A surface that mixes greasy and acidic side chains poses a chemical problem: a binder must shield the first kind from water without stranding the charges of the second. Here that surface belongs to inorganic pyrophosphatase Ppa from Desulfobacterales. Every structure and outcome below comes from computation, with nothing measured in an assay.

Target: MTMTTFLQEAKRLEIQPYKKKSNVAELKRNSIPFIGSPFKHPVDKDKILLIVDPYNQTTFYYEFKTEDIAFVEDVPTIVNIDGENVTMARIWIRKGGMGVRCAPFIVAELSSPF

Starting design, a 74-residue minibinder: SSALARRYIRLYRNALRLIPSSRLSPRQKRRKSLLLRIMIEIARRLSARRMRDFVKSDSGREYMRIVREVRRAQ

Here is the predicted structure of the unmutated complex.
Amino acid sequence: MTMTTFLQEAKRLEIQPYKKKSNVAELKRNSIPFIGSPFKHPVDKDKILLIVDPYNQTTFYYEFKTEDIAFVEDVPTIVNIDGENVTMARIWIRKGGMGVRCAPFIVAELSSPF
Amino acid sequence: SSALARRYIRLYRNALRLIPSSRLSPRQKRRKSLLLRIMIEIARRLSARRMRDFVKSDSGREYMRIVREVRRAQ
């Protein structure tokens, strides 16, 4: 899927502001961490999606502008119940940045046998 | 939302409805359902021009591939 290609092409977002500075503690004080599975935004190339729980069809997800990302930390890959590796990251968003939090859900159309 | 977006939302929603009874693996069902739900929500906010640009994009073609995969898995 094109969604997972974002991390591969961005080299885990290695174009991070903190590479040049050794003061990660200051960056963390000025940022808020979010953990999830990062995806390339399908429409807006200057945004990412951060899916909080990729195993849950009704998971929350966030939209963030890439310019608001201060830096990204790798989180150990977890194995889902199907044995698949799921890429996870901790994304630090600068205070003052704007994000959108979405909680989509599916209204069940089918019940027990009709 | 635009008329074009509503047409594609209908396509995505119909595919989403078919997933539970499909032959897709449990992992495929969860992932495709999640991707379709997210795209439906995004499409609701798109103008006609932005929806048209998306449909022509690689991402738009990938989402139509998902729809076709779900239909074939019936």

The starting design is the first best design so far. All mutations are in the binder, and the residues they touch are the target's.

## Mutant 1

Problem: Glutamine 28 has no steady contact, arginine 37 hydrogen-bonds to the Gln57 backbone, and serine 59 touches Pro42. What follows from glutamine 28 to glutamate, arginine 37 to asparagine and serine 59 to asparagine?

Solution: The mutant ranks far worse, with no reliable placement on the target. Asparagine may be too short to reach Gln57, though no mutation is isolated.

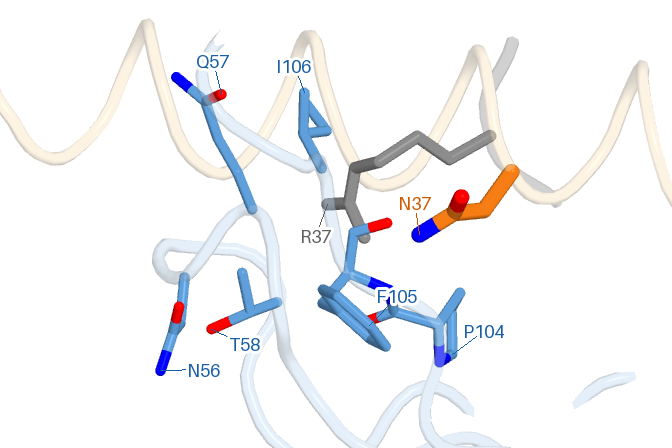
Arginine 37 to asparagine, overlaid on the earlier pose near Gln57, with the old side chain gray, the new one orange and target residues blue. In every panel, a dashed line is a polar contact in that particular model; the description keeps to bonds found in a majority of the models.

## Mutant 2

Problem: Arginine 45, in helix 2, forms a salt bridge with Glu63. How does arginine 45 to leucine fare?

Solution: This lone mutation is predicted to be highly deleterious, and no convincing complex forms. Leucine cannot pair with a carboxylate, so the lost bridge is the likely cause.

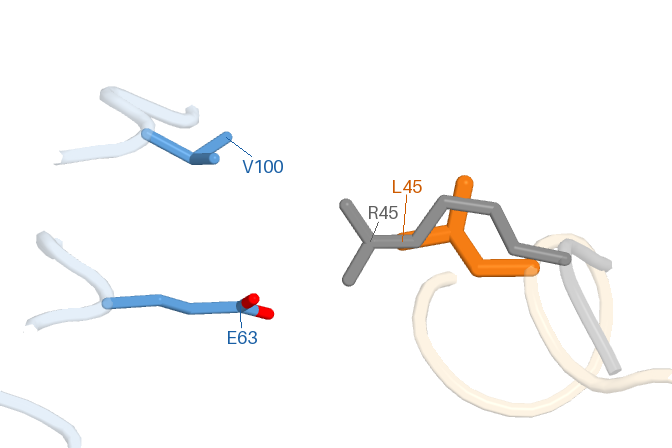
Arginine 45 to leucine, overlaid on the earlier pose beside Glu63 and Val100.

## Mutant 3

Problem: Along helix 2, leucine 35 touches Met3, arginine 37 holds Gln57, and isoleucine 38 rests on Ile51 and Tyr61. What about leucine 35 to valine, arginine 37 to glutamine and isoleucine 38 to glutamine?

Solution: A much weaker binder is expected, and its position is uncertain. A polar amide at 38 plausibly suits its greasy neighbours poorly, but the other mutations may contribute.

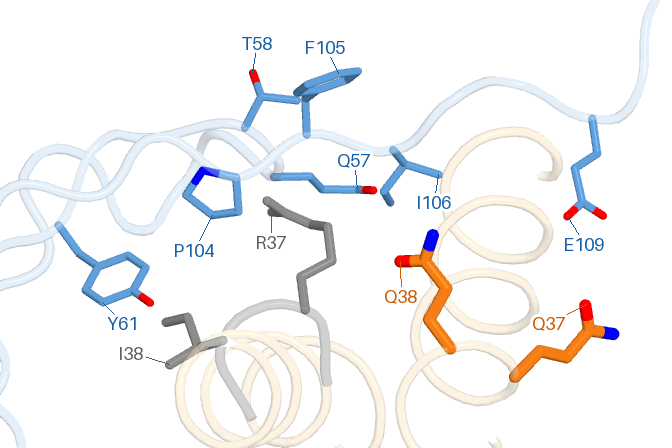
Arginine 37 and isoleucine 38 to glutamine, overlaid on the earlier pose near Gln57 and Tyr61.

## Mutant 4

Problem: Lysine 32 has no lasting partner, while serine 59, in helix 4, touches Pro42. What comes of lysine 32 to tyrosine and serine 59 to asparagine?

Solution: The pair ranks better and becomes the best design so far. The tyrosine lies against Met3, while the asparagine touches Phe6 and hydrogen-bonds to the Pro42 backbone. Either could help secure the target's N-terminal segment.

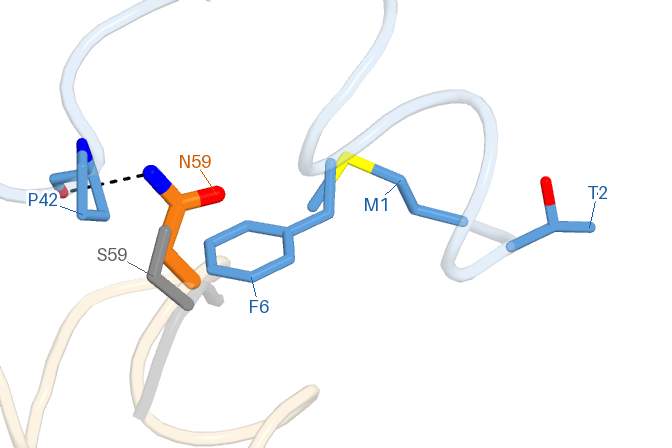
Serine 59 to asparagine, with Phe6 and Pro42.

## Mutant 5

Problem: Leucine 34 now touches Pro54, and isoleucine 38 touches Tyr61. What is the effect of leucine 34 to isoleucine and isoleucine 38 to tyrosine?

Solution: Together they are predicted to be very harmful. The binder shifts, with position 34 meeting Phe39 and the new ring meeting Ile51 and Tyr61. Altered side-chain shapes may push helix 2 out of place.

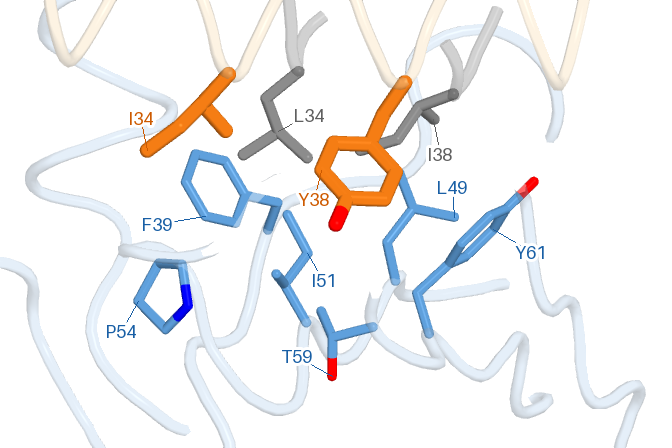
Leucine 34 to isoleucine and isoleucine 38 to tyrosine, with Phe39, Ile51, Pro54 and Tyr61.

## Mutant 6

Problem: Leucine 35 leans on Met3 and Leu7. What does leucine 35 to glycine do?

Solution: It is predicted to be beneficial and is carried forward. Glycine only grazes Phe6 and Leu7, but binder Arg31 gains hydrogen bonds to their backbones, and binder Tyr32 reaches Phe6. Although glycine usually destabilizes helices, removing the side chain may let the target's N-terminal segment settle closer.

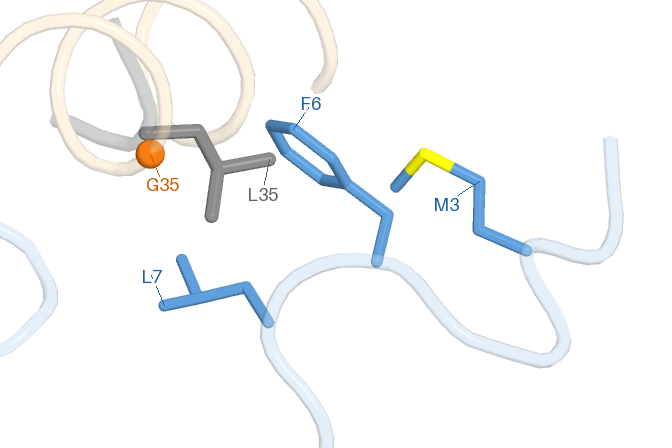
Leucine 35 to glycine, with Met3, Phe6 and Leu7.

## Mutant 7

Problem: Glutamine 28 lacks a partner, while glutamate 62 and tyrosine 63, in helix 4, touch Phe6. How do glutamine 28 to glutamate, glutamate 62 to leucine and tyrosine 63 to isoleucine fare?

Solution: A stronger binder is expected, and this becomes the best design so far. Position 28 reaches Met3, 62 makes only glancing contact, and 63 keeps Phe6. Binder Arg31 trades its backbone hydrogen bonds for one to Tyr55. The N-terminal segment may fit better, but no single mutation can take the credit.

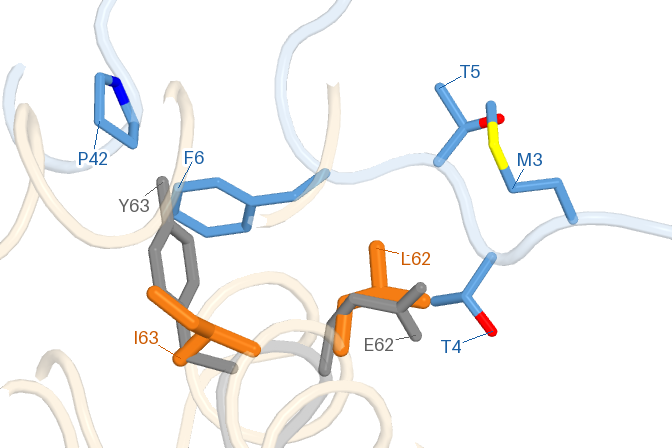
Glutamate 62 to leucine and tyrosine 63 to isoleucine, with Thr4, Thr5 and Phe6.

## Mutant 8

Problem: Glutamate 28 touches Met3, phenylalanine 54 in helix 3 covers Phe6, Pro42 and Val43, and asparagine 59 bonds to Pro42. What about glutamate 28 to lysine, phenylalanine 54 to leucine and asparagine 59 to phenylalanine?

Solution: This combination ranks far worse. Lysine loses Met3 and leucine loses Phe6. The new ring touches Phe6 and Pro42 but cannot hydrogen-bond, and its packing apparently fails to offset the losses.

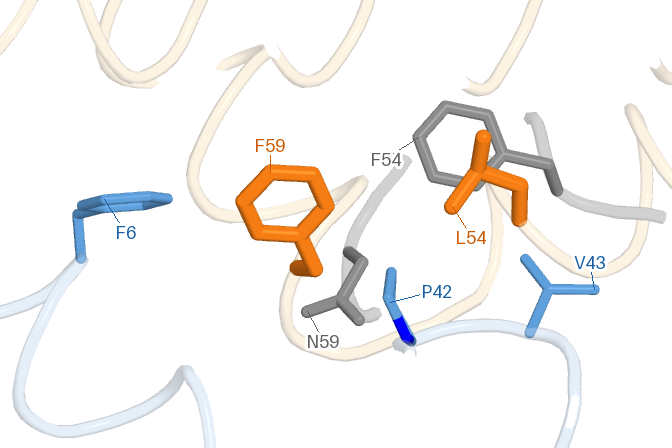
Phenylalanine 54 to leucine and asparagine 59 to phenylalanine, with Phe6, Pro42 and Val43.

## Mutant 9

Problem: Isoleucine 38 sits against Leu49, Ile51 and Tyr61, phenylalanine 54 covers Phe6, Pro42 and Val43, and arginine 65 hydrogen-bonds to Thr4. What follows from isoleucine 38 to glycine, phenylalanine 54 to tyrosine and arginine 65 to isoleucine?

Solution: The set is predicted to be severely deleterious, leaving no dependable pose. Possible causes include a cavity at 38, a buried hydroxyl at 54 and a missing hydrogen bond at 65.

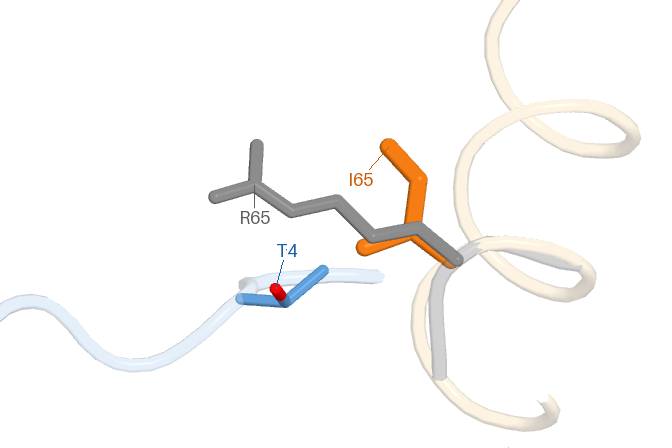
Arginine 65 to isoleucine, overlaid on the earlier pose beside Thr4.

## Mutant 10

Problem: Glutamate 28 touches Met3, arginine 30 pairs with Asp82 alongside Tyr55 and Ile81, and arginine 45 pairs with Glu63. What comes of glutamate 28 to asparagine, arginine 30 to methionine and arginine 45 to glutamine?

Solution: Predicted binding is much weaker. Methionine keeps only Tyr55, and neither amide finds a steady partner. Losing two salt bridges probably matters, consistent with mutant 2.

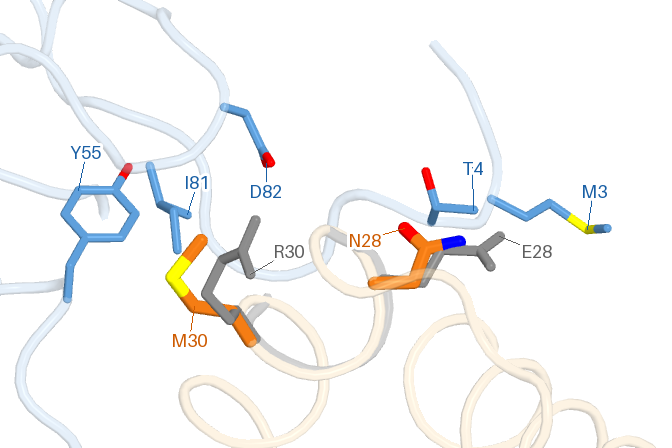
Arginine 30 to methionine and glutamate 28 to asparagine, with Met3, Tyr55, Ile81 and Asp82.

## Mutant 11

Problem: Tyrosine 32 lies on Met3 and Thr4 and bonds to the Thr4 backbone, while asparagine 59 bonds to the Pro42 backbone. What about tyrosine 32 to asparagine and asparagine 59 to aspartate?

Solution: The mutant ranks worse. Position 32 moves to Thr5 and the Phe6 backbone, and the aspartate hardly reaches the target. Proline's backbone offers only a hydrogen-bond acceptor, which may explain a preference for asparagine, a donor.

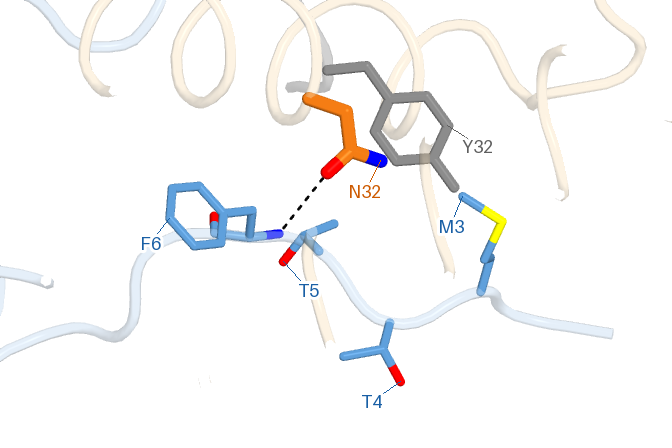
Tyrosine 32 to asparagine, with Met3, Thr4, Thr5 and Phe6.

## Mutant 12

Problem: Arginine 37 holds Gln57, isoleucine 38 meets Leu49, Ile51 and Tyr61, and glutamate 69 hydrogen-bonds to Thr4. How do arginine 37 to histidine, isoleucine 38 to arginine and glutamate 69 to alanine fare?

Solution: They are predicted to be very harmful, and no credible binding mode emerges. Burying a charge at 38 is one likely cost, and two hydrogen bonds are also at risk.

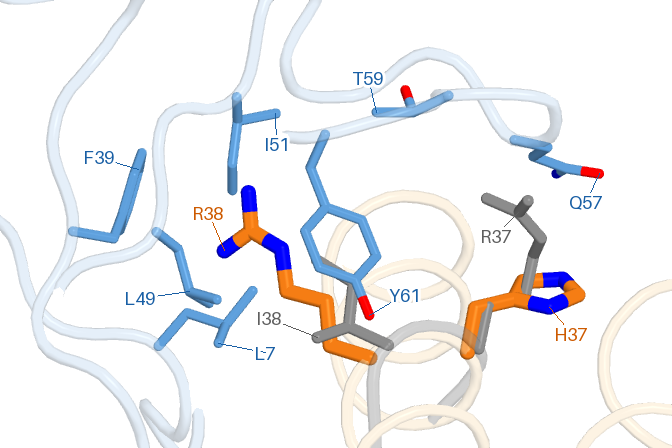
Arginine 37 to histidine and isoleucine 38 to arginine, overlaid on the earlier pose near Leu49, Ile51, Gln57 and Tyr61.

## Mutant 13

Problem: Arginine 27 pairs with Glu84, arginine 45 pairs with Glu63, and isoleucine 63 touches Phe6. What follows from arginine 27 to lysine, arginine 45 to isoleucine and isoleucine 63 to valine?

Solution: The trio ranks far worse. Lysine keeps its salt bridge and valine keeps Phe6, but position 45 loses its partner, making it the leading suspect.

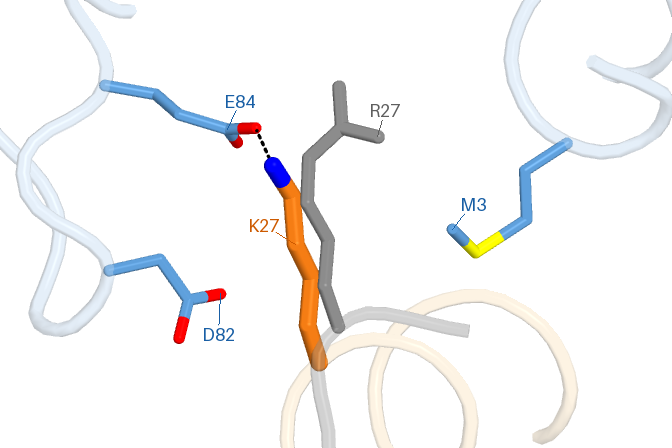
Arginine 27 to lysine, with Met3, Asp82 and Glu84.

## Mutant 14

Problem: Isoleucine 38 contacts Leu49, Ile51 and Tyr61, and isoleucine 63 contacts Phe6. What about isoleucine 38 to methionine and isoleucine 63 to tyrosine?

Solution: A far weaker binder is expected. Both positions keep their partners, and methionine adds Leu7, so these contacts do not explain the result. Elsewhere, binder Arg31 loses its bridge to Glu84 and binder Tyr32 loses Thr4.

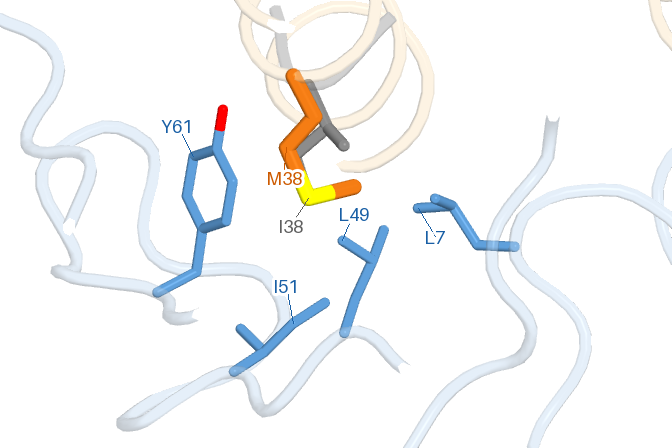
Isoleucine 38 to methionine, with Leu7, Leu49, Ile51 and Tyr61.

## Mutant 15

Problem: Glutamate 28 touches Met3, arginine 30 pairs with Asp82, and arginine 31 bonds to Tyr55 and Glu84. What comes of glutamate 28 to lysine, arginine 30 to glutamate and arginine 31 to serine?

Solution: The mutations are predicted to be strongly deleterious. The pose moves, both salt bridges vanish, lysine finds no partner and serine keeps only Met3. Target Asp82 may also repel the new glutamate.

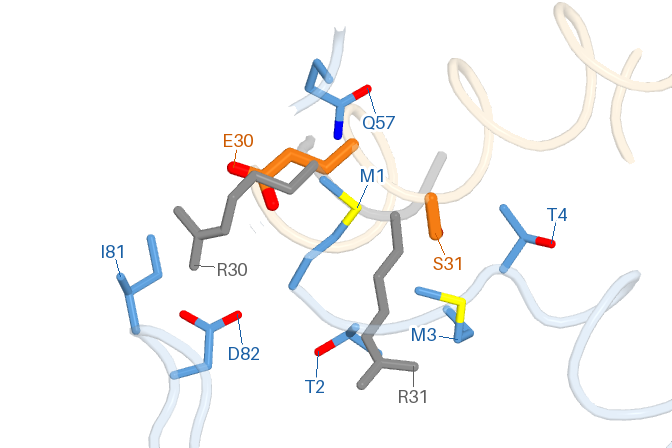
Arginine 30 to glutamate and arginine 31 to serine, with Met3, Gln57 and Asp82.

## Mutant 16

Problem: Arginines 30 and 31 both touch Tyr55 and pair with Asp82 and Glu84, respectively. How do arginine 30 to tyrosine and arginine 31 to methionine fare?

Solution: This pair ranks worse. Tyrosine rests on Pro54 and Tyr55 and bonds to the Pro54 backbone, while methionine merely brushes Leu7. These contacts may only partly repay the lost salt bridges.

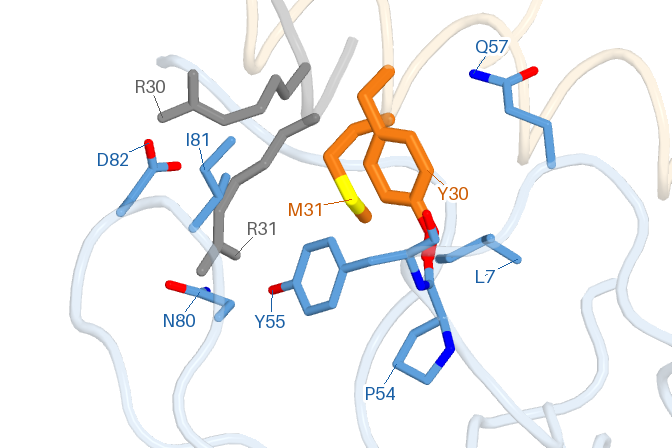
Arginine 30 to tyrosine and arginine 31 to methionine, with Leu7, Pro54, Tyr55 and Asp82.

## Mutant 17

Problem: Arginine 27 touches Met3 and Asp82 and pairs with Glu84, arginine 30 pairs with Asp82, and leucine 62 skims Thr4, Thr5 and Phe6. What about arginine 27 to lysine, arginine 30 to proline and leucine 62 to phenylalanine?

Solution: Modelled binding is much weaker. The ring settles on Thr5 and Phe6, but lysine keeps only Glu84 and proline has no steady contact. Besides removing a charge, proline may distort helix 2.

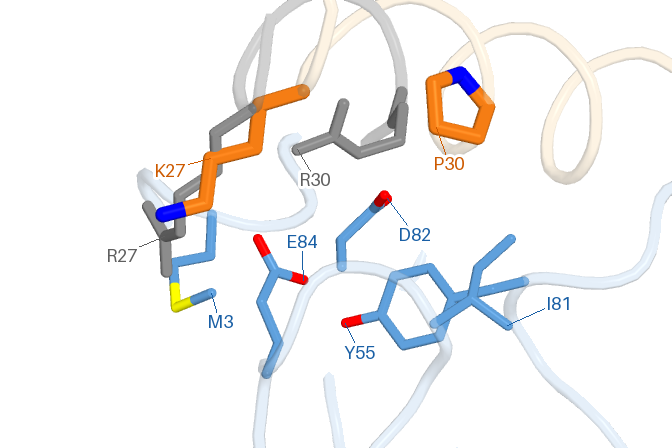
Arginine 27 to lysine and arginine 30 to proline, with Met3, Asp82 and Glu84.

## Mutant 18

Problem: Arginine 27 pairs with Glu84, leucine 34 meets Leu7, Pro54 and Thr59, and isoleucine 63 touches Phe6. What follows from arginine 27 to threonine, leucine 34 to phenylalanine and isoleucine 63 to serine?

Solution: The mutant ranks far worse. Threonine loses the salt bridge, while serine still touches Phe6. The ring exchanges Pro54 for Ile51 and may crowd out binder Ile38, which loses that partner.

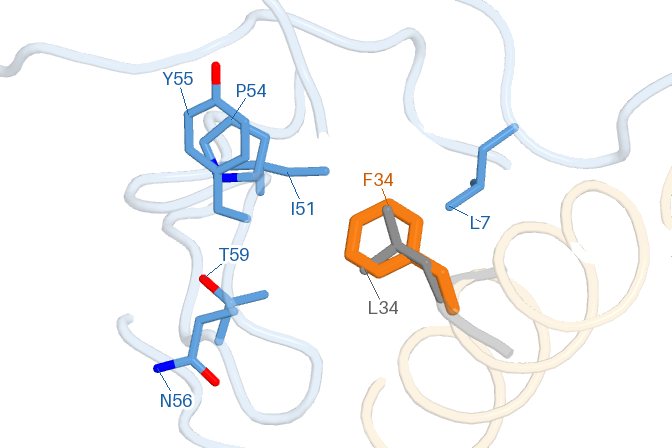
Leucine 34 to phenylalanine, with Leu7, Ile51, Pro54 and Thr59.

## What the predictions favor

The overall best is mutant 7, which also carries the mutations of mutants 4 and 6. It ranks far better than the starting design and has a confidently predicted interface.

Final design: SSALARRYIRLYRNALRLIPSSRLSPREKRRYSLGLRIMIEIARRLSARRMRDFVKSDNGRLIMRIVREVRRAQ

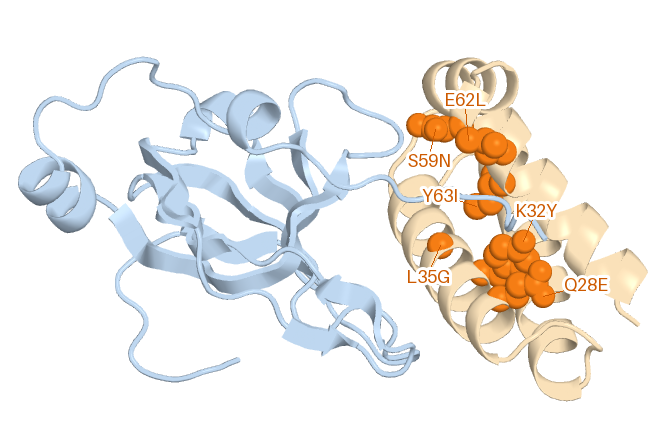
The final complex, with the target pale blue, the binder pale orange and side chains that differ from the start as orange spheres.

The predictions favor a hydrophobic centre bordered by positive charges. Binder Ile38 meets target Leu49, Ile51 and Tyr61, with binder Leu34 alongside, while binder Met39, Ile42 and Phe54 cover target Pro42 and Val43. Arginines at binder positions 27, 30, 31, 45 and 50 pair with target Glu84, Asp82, Glu84, Glu63 and Asp44, respectively. Binder Arg37 and Asn59 supply hydrogen bonds to the target's backbone.

The target's N-terminal segment appears to want room at binder position 35, with Glu28, Tyr32 and Ile63 of the binder packed around it. Only Gly35 and Arg45 are supported by single mutations, so the other preferences are less certain. The predictions argue against stripping the arginines that face the target's acids, reversing the charge or placing proline at binder position 30, putting aromatic rings at 34 or 38, and replacing the binder's Ile38 with a polar residue, glycine or even methionine.